# Side-chain changes in an antibody Fv modelled against a Yersiniaceae prophage protein

A largely helical site that mixes leucines and aromatic rings with acidic and amide groups poses a double chemical problem: a binder must cover the nonpolar surface while supplying partners for the polar groups it takes out of water. The target here, a prophage protein from Yersiniaceae, presented such a site to an antibody Fv.

Target sequence: MHNLTRRTYQLPLDPQTHAVMTADLLACAYQLSLNGDDSTTCFIESLIAVAAERAKNLADMLEVGAIREVRHV

Starting design: VH: QVQLQQPGAELVKPGASVKLSCKASGYTFTGGAMNWVKQRPGQGLEWIGNILLLFGYTNYNERFKSKATLTVDTSSSTAYMQLSSLTSDDSAVYYCARNDVTDRPLAYWGQGTLVTVSA VL: EIVMTQAAPSVPVTPGESVSISCRSSKSVQKLLGKLLLYWFLQRPGQSPQLLIYRASTRSSGVPDRFSGSGSGTAFTLRISRVEAEDVGVYYCLQISKGSYTFGAGTKLELK

Co-folded model of the target and the binder:
Amino acid sequence: MHNLTRRTYQLPLDPQTHAVMTADLLACAYQLSLNGDDSTTCFIESLIAVAAERAKNLADMLEVGAIREVRHV
Amino acid sequence: QVQLQQPGAELVKPGASVKLSCKASGYTFTGGAMNWVKQRPGQGLEWIGNILLLFGYTNYNERFKSKATLTVDTSSSTAYMQLSSLTSDDSAVYYCARNDVTDRPLAYWGQGTLVTVSA
Amino acid sequence: EIVMTQAAPSVPVTPGESVSISCRSSKSVQKLLGKLLLYWFLQRPGQSPQLLIYRASTRSSGVPDRFSGSGSGTAFTLRISRVEAEDVGVYYCLQISKGSYTFGAGTKLELK
Repeated sequence: MHNLTRRTYQLPLDPQTHAVMTADLLACAYQLSLNGDDSTTCFIESLIAVAAERAKNLADMLEVGAIREVRHV
Repeated sequence: QVQLQQPGAELVKPGASVKLSCKASGYTFTGGAMNWVKQRPGQGLEWIGNILLLFGYTNYNERFKSKATLTVDTSSSTAYMQLSSLTSDDSAVYYCARNDVTDRPLAYWGQGTLVTVSA
Repeated sequence: EIVMTQAAPSVPVTPGESVSISCRSSKSVQKLLGKLLLYWFLQRPGQSPQLLIYRASTRSSGVPDRFSGSGSGTAFTLRISRVEAEDVGVYYCLQISKGSYTFGAGTKLELK
């Protein structure tokens, strides 16, 4: 049984870069799913878990950024 | 737009090794998989294997497991294939071809590297 | 262990005709999320291959609608209606099974 190694990461200042990194994790999970065997399941689950956390952080970052944008208009 | 650059030709001696490069530009390098495909003159396509660009997970065609080694250098956006113990049967064009980040395999192709194994 | 058979090594055609290219798999083609992992490629003379059809029947971007794919299980067909001179080349089927990719031997479409 593989343990999920949670990577602590800092949010990038650039939301586009953050979104690309999230998409890369999901693309990797998709490519592993083509193997169709149990040996890759733990990797897929870990990639999805990390991608979900990054997507949540991106949503939070965009909420803060929208508040700052309105302040300067 | 993804673009894949390969050197045009390599001339090598029997018994030697060669390391072929495939440099990517355009969309993100690390999303997806890079494939390598062999085509002998006048022959069909043979899949050698692929490498998942994010962390280097590899799949090999059983026929090429002892011949080819796939690696990636994310800092230079370059995938590599090393071919070992070269013989005349290894003379071929070798393509790199990248899967799209979605469900389209082998969506983007390099122009191929012609490897000639000659004494 | 997976064998992809394209029974016709070449198919002569006159421009304007319709043609079908067959591909058979030694095992039923794998699905992922209900989609067949069966693909078609065209290699024109002197060019790299290009993806035509993915998921057995979905055209890749920029591929004319005179190309269509069909089939299930072990038997698949690429149909080209109203063949044009630019359609000349070698057509390969491909499947993905357990992370491994297997090409058919190819079918050359050539003008009469």

All structures and outcomes were computed by a predictive model, and no binding was measured. Residues were numbered sequentially along each chain, not by an antibody convention. At each step, a script applied changes to the best design so far.

In the starting model, heavy-chain Leu52, Leu54, Phe55 and Tyr57 of CDR-H2 covered a nonpolar patch comprising target Leu25, Cys28, Leu32 and Phe43. Heavy-chain Thr30 and Asn99 hydrogen-bonded to target Asp24 and Gln31, respectively, while the light-chain contacts centered on target Leu34.

## Step 1

Heavy-chain p.Leu52Val/p.Thr102Ile with light-chain p.Lys98Ile was predicted to bind far worse. Heavy-chain Leu52 had rested against target Cys28, Gln31 and Leu32, whereas the other two residues only grazed the target. The shorter valine may have underfilled this patch, but the variant could not be placed reliably.

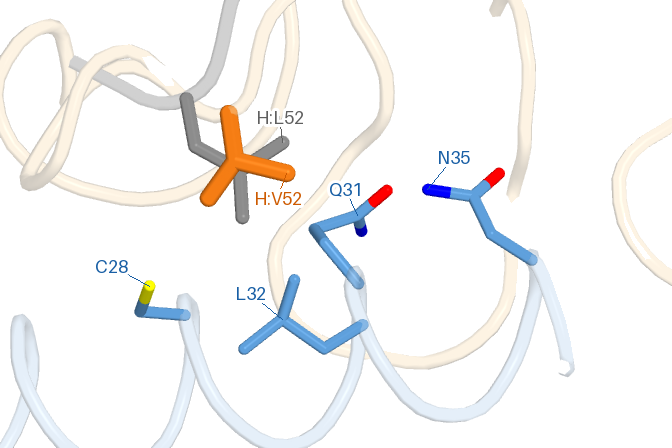
Heavy-chain p.Leu52Val, with the old side chain in gray, the new one in orange, and target Cys28, Gln31, Leu32 and Asn35 in blue. Only one of the repeated predictions is pictured each time, with dashes for its possible hydrogen bonds; the text counts only contacts that most of the models share.

## Step 2

The calculation disfavored heavy-chain p.Thr30Asp/p.Gly32Ile/p.Tyr57Trp. Thr30 had hydrogen-bonded to target Asp24 and Tyr57 to target Asn35, while Gly32 made little contact. No dependable complex emerged, although repulsion between the new aspartate and target Asp24 was a plausible cost.

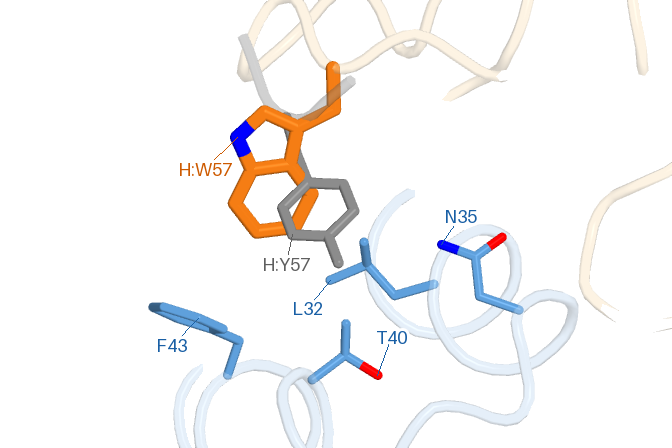
Heavy-chain p.Tyr57Trp beside target Leu32, Asn35, Thr40 and Phe43.

## Step 3

Heavy-chain p.Gly31Tyr/p.Val101Ile with light-chain p.Leu32Tyr was expected to reduce affinity sharply. The heavy-chain Gly31 backbone had bonded to target Asp24, heavy-chain Val101 had met target Ala27, and light-chain Leu32 had covered target Tyr30, Ser33 and Leu34. Each change added bulk, suggesting crowding, but the new geometry was uncertain.

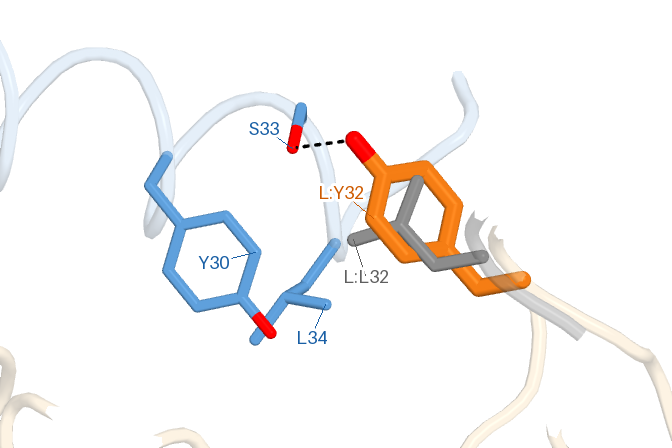
Light-chain p.Leu32Tyr beside target Tyr30, Ser33 and Leu34.

## Step 4

Heavy-chain p.Phe29Arg with light-chain p.Lys35Gly/p.Ser100Thr was predicted to bind better, and all three changes were carried forward. In CDR-H1, Phe29 had made no lasting contact; Arg29 lay against target Val20 and Asp24 and formed a salt bridge with the latter. Arginine's long, positively charged side chain suited this acid and may have driven the gain. Neither changed light-chain position engaged the target steadily, but light-chain Leu33 newly reached target Tyr30, so indirect effects remained possible.

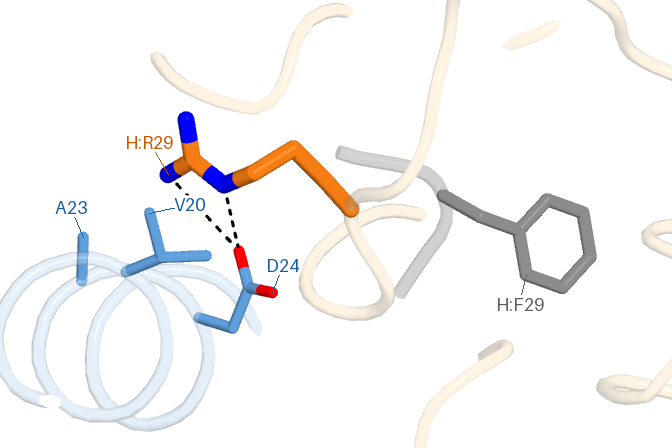
Heavy-chain p.Phe29Arg beside target Val20, Ala23 and Asp24.

## Step 5

Heavy-chain p.Arg29Tyr/p.Tyr57Trp with light-chain p.Leu32Tyr was expected to leave affinity about unchanged and was not adopted. Heavy-chain Tyr29 touched target Val20 and Ala23 but lacked the salt bridge, and heavy-chain Trp57 gave up target Phe43 and the hydrogen bond to Asn35. Light-chain Tyr32 preserved the leucine's packing and added a hydrogen bond to target Ser33. Gains and losses apparently balanced.

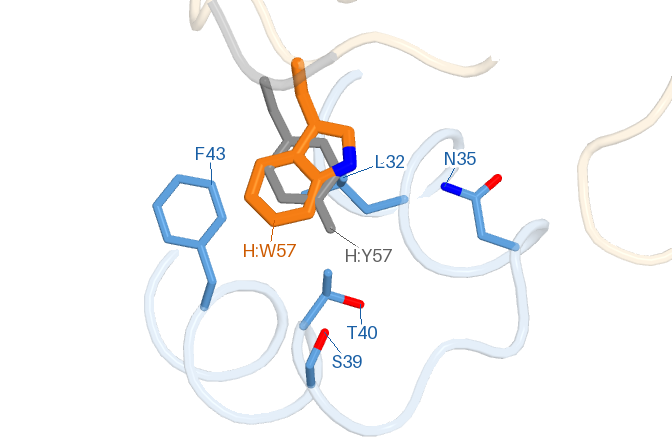
Heavy-chain p.Tyr57Trp beside target Leu32, Asn35, Ser39, Thr40 and Phe43.

## Step 6

Heavy-chain p.Gly31Asn/p.Leu52Gln with light-chain p.Leu33Ile was strongly disfavored by the calculation. In the best design so far, heavy-chain Gly31 shared a backbone hydrogen bond with target Cys28, which heavy-chain Leu52 also contacted. No credible arrangement was found; losing glycine's flexibility or putting an amide on the nonpolar patch could have been responsible.

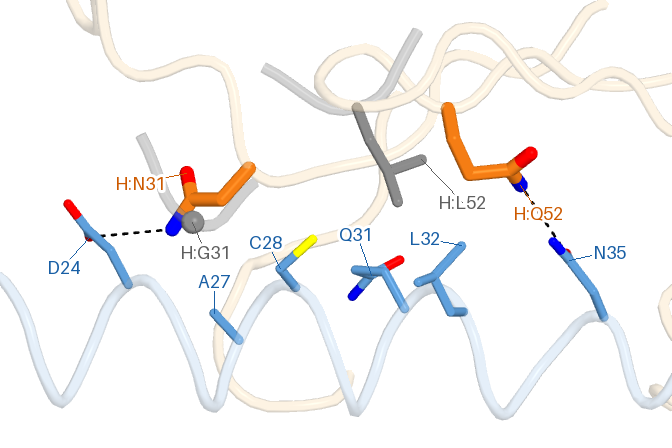
Heavy-chain p.Gly31Asn/p.Leu52Gln near target Asp24, Cys28, Gln31 and Leu32.

## Step 7

Combining heavy-chain p.Gly31Ala with light-chain p.Leu37Phe/p.Tyr101Gly gave a design predicted to bind much worse. Light-chain Leu37 had packed against target Leu34, which light-chain Tyr101 only brushed. The complex was unresolved. Even a methyl group may have disturbed the close backbone approach at heavy-chain position 31, though removing the tyrosine ring could also have unsettled CDR-L3.

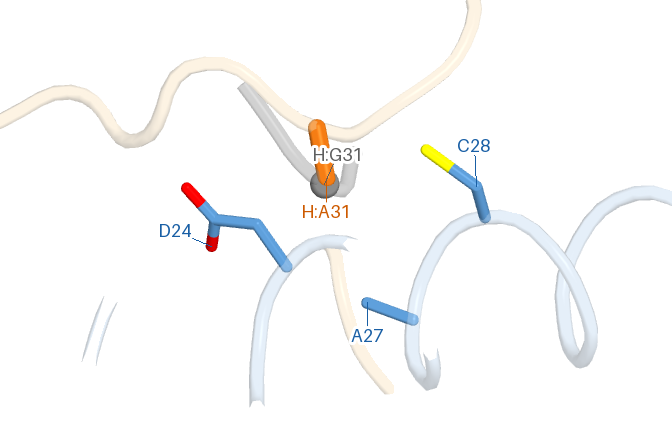
Heavy-chain p.Gly31Ala beside target Asp24, Ala27 and Cys28.

## Step 8

Heavy-chain p.Leu52Phe/p.Leu54Pro with light-chain p.Leu33Ile was expected to reduce affinity greatly. Both heavy-chain leucines had contacted target Cys28, and the light-chain leucine had met target Tyr30. A larger ring and a backbone-restricting proline may have distorted CDR-H2, but no trustworthy model was available to show this.

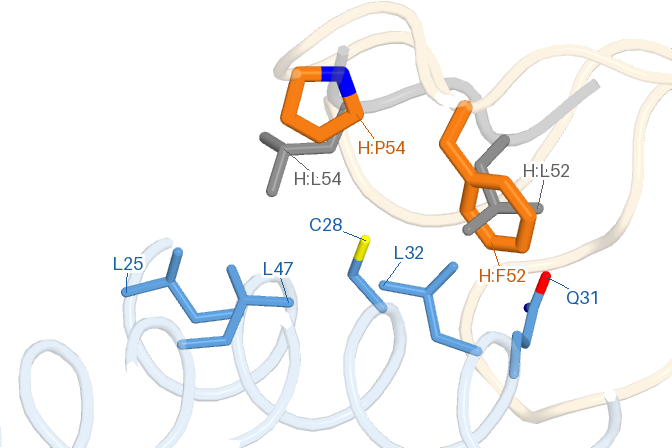
Heavy-chain p.Leu52Phe/p.Leu54Pro near target Leu25, Cys28, Gln31, Leu32 and Leu47.

## Step 9

Heavy-chain p.Ala33Phe/p.Val101Glu/p.Pro105Val was favored by the calculation and retained. Where Ala33 had reached only target Gln31, Phe33 also covered target Leu32. In CDR-H3, Glu101 settled onto target Ala27, the backbones of Asp100 and Glu101 gained hydrogen bonds to target Gln31, and Val105 skimmed target Leu34. Fuller enclosure of the glutamine, more than the new charge, seemed the likely benefit, although no change was tested alone. Losses included the bond between heavy-chain Gly31 and target Cys28.

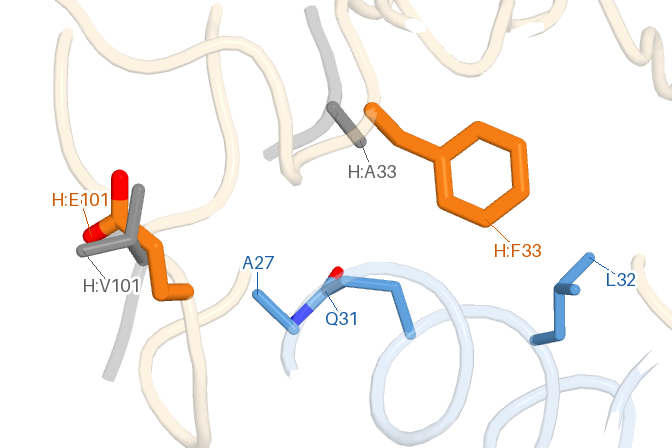
Heavy-chain p.Ala33Phe/p.Val101Glu beside target Ala27, Gln31 and Leu32.

## Step 10

Light-chain p.Leu37Ile/p.Ser60Asp/p.Ser97His was expected to enhance affinity, giving a new best design so far. As before, positions 37 and 97 only grazed target Leu34 and Asn35, respectively, and position 60 made no stable contact. Light-chain Leu33 gained packing against target Ser33 and Leu34, while hydrogen bonds to target Asn35 and Gly36 were lost elsewhere. The contacts did not clearly explain the improvement.

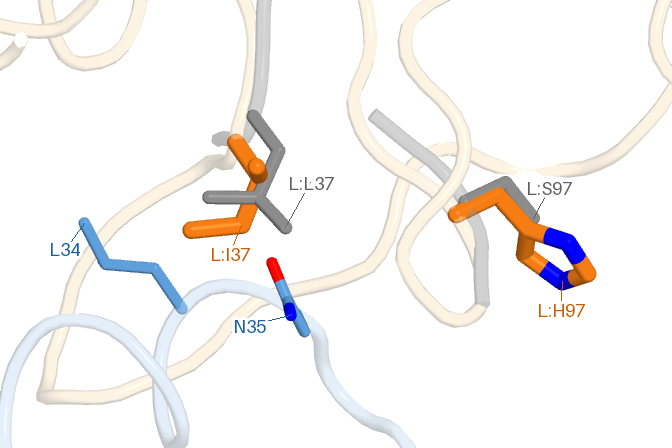
Light-chain p.Leu37Ile/p.Ser97His beside target Leu34 and Asn35.

## Step 11

Heavy-chain p.Asn99Thr with light-chain p.Arg55Met/p.Ile96Met was predicted to bind far worse. Hydrogen bonds from heavy-chain Asn99 to target Gln31 and from light-chain Arg55 to target Tyr30 disappeared, as did the backbone bonds gained in step 9. The threonine merely touched target Gln31, both methionines packed against target Leu34, and heavy-chain Glu101 approached the like-charged target Asp24. Extra packing apparently could not replace the polar network.

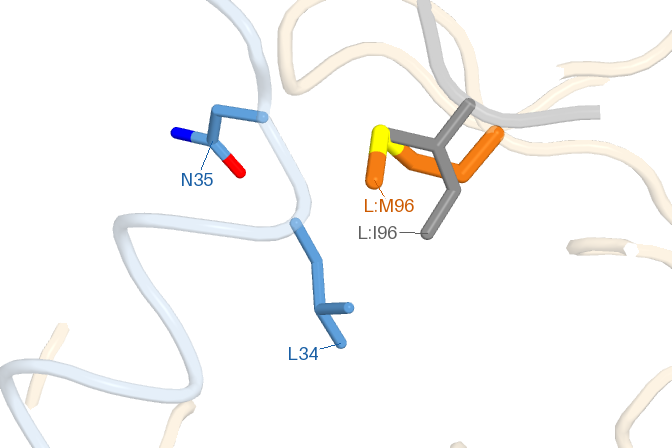
Light-chain p.Ile96Met beside target Leu34 and Asn35.

## Step 12

Heavy-chain p.Gly31Glu/p.Asp103Glu with light-chain p.Ile37Gly was heavily disfavored by the calculation. Heavy-chain Gly31 had sat near target Asp24, and heavy-chain Asp103 had both hydrogen-bonded to and packed against target Tyr30. With no reliable placement, charge repulsion at the first site and excess length at the second remained conjectures.

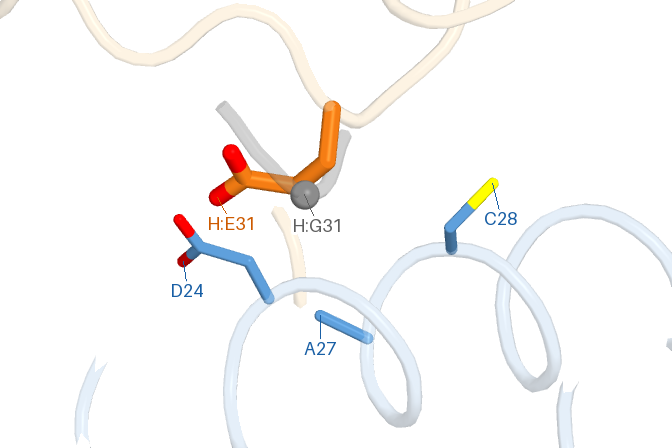
Heavy-chain p.Gly31Glu beside target Asp24, Ala27 and Cys28.

## Step 13

Heavy-chain p.Gly31His/p.Phe55Leu/p.Asp103Met was expected to reduce affinity substantially. His31 gained packing and a hydrogen bond to target Asp24, but neighboring heavy-chain Thr30 lost its bonds to that acid. Phe55 had covered target Leu25, Cys28, Phe43 and Leu47, a patch the smaller leucine scarcely reached. Met103 stayed against target Tyr30 without the hydrogen bond. The histidine's new contacts seemingly fell short of offsetting these losses.

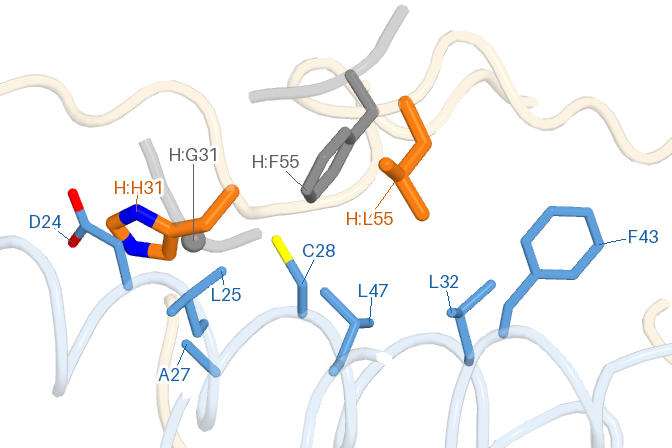
Heavy-chain p.Gly31His/p.Phe55Leu near target Asp24, Leu25, Cys28, Phe43 and Leu47.

## Step 14

With heavy-chain p.Thr30Ser/p.Asp103Asn and light-chain p.Ile96Leu, the Fv was predicted to bind much worse. Heavy-chain Ser30 kept only the backbone bond to target Asp24, and heavy-chain Asn103 kept the hydrogen bond to target Tyr30 but not the packing. Light-chain Leu96 gained contact with target Leu34, while light-chain Leu33 lost its hold on target Ser33 and Leu34. Modest losses from these conservative changes may have added up.

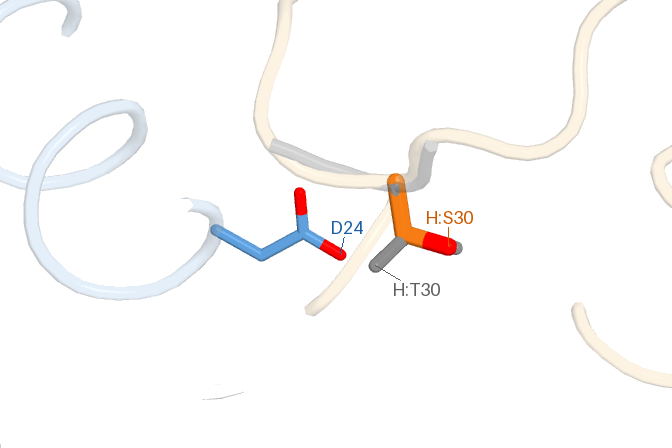
Heavy-chain p.Thr30Ser beside target Asp24.

## Step 15

Heavy-chain p.Gly31Trp with light-chain p.Leu32Tyr/p.Gly99Val was strongly disfavored by the calculation. Heavy-chain Gly31 had lain close to the target helix, and light-chain Gly99 had shared a backbone hydrogen bond with target Asn35. Bulky replacements may have obstructed either approach, though the binding mode was undetermined.

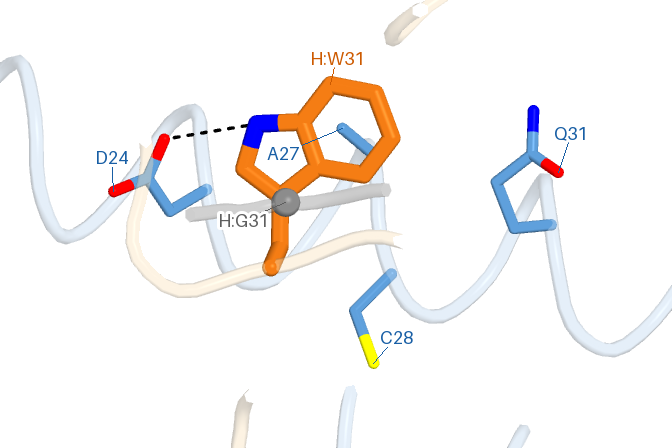
Heavy-chain p.Gly31Trp beside target Asp24, Ala27, Cys28 and Gln31.

## Step 16

Heavy-chain p.Arg29Gln/p.Asp103Ser with light-chain p.Tyr39Gly was expected to reduce affinity markedly. The changes removed the charge paired with target Asp24, shortened a partner of target Tyr30 and deleted a ring near target Leu34. No convincing complex resulted. Because step 5 had tolerated losing the salt bridge, that loss alone was a doubtful explanation.

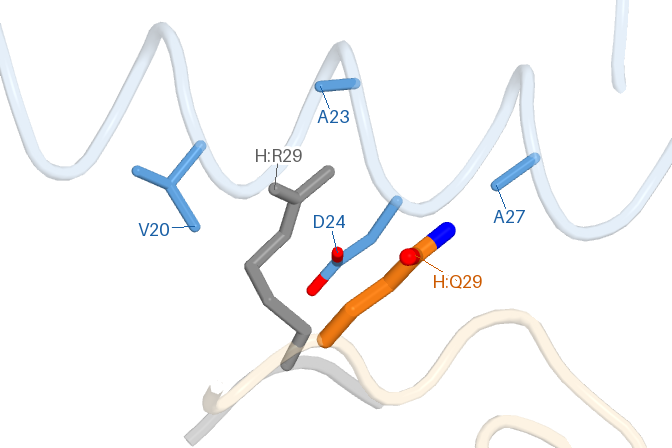
Heavy-chain p.Arg29Gln beside target Val20, Ala23, Asp24 and Ala27.

## Final design and preferences of the site

The best design overall came from step 10 and carried heavy-chain p.Phe29Arg/p.Ala33Phe/p.Val101Glu/p.Pro105Val and light-chain p.Lys35Gly/p.Leu37Ile/p.Ser60Asp/p.Ser97His/p.Ser100Thr. It was predicted to bind far better than the starting design, with moderate confidence in the modelled interface.

Final design: VH: QVQLQQPGAELVKPGASVKLSCKASGYTRTGGFMNWVKQRPGQGLEWIGNILLLFGYTNYNERFKSKATLTVDTSSSTAYMQLSSLTSDDSAVYYCARNDETDRVLAYWGQGTLVTVSA VL: EIVMTQAAPSVPVTPGESVSISCRSSKSVQKLLGGLILYWFLQRPGQSPQLLIYRASTRDSGVPDRFSGSGSGTAFTLRISRVEAEDVGVYYCLQIHKGTYTFGAGTKLELK

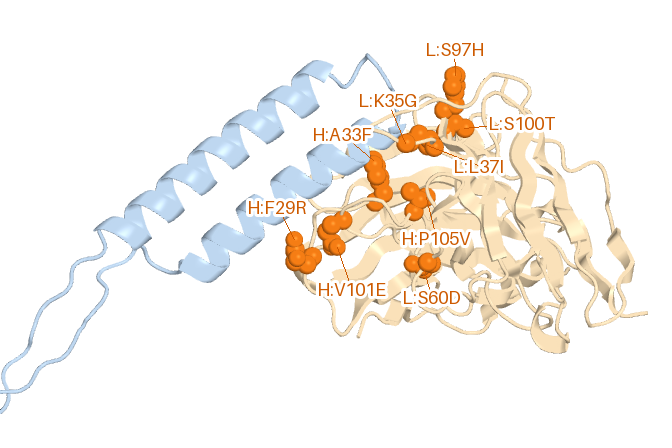
The final complex, with the target in pale blue, the binder in pale orange and side chains differing from the start as orange spheres.

Because changes always came in groups, single-position preferences were inferences. On the nonpolar patch, the predictions favored heavy-chain leucines at 52 and 54 and aromatic rings at 33, 55 and 57. For target Asp24, they favored the positive charge of heavy-chain Arg29 and the hydroxyl of heavy-chain Thr30. Target Gln31 was served by the amide of heavy-chain Asn99 and the backbone of heavy-chain residues 100 to 102. Target Tyr30 was paired with polar heavy-chain Asp103 and light-chain Arg55 and covered by light-chain Leu33, while the backbone of light-chain Lys98 and Gly99 held target Asn35.

The predictions disfavored every combination that replaced heavy-chain Gly31, Leu52 or Asp103. They also argued against placing acids near target Asp24, shrinking heavy-chain Phe55, or trading the hydrogen bonds to target Tyr30 and Gln31 for nonpolar contact.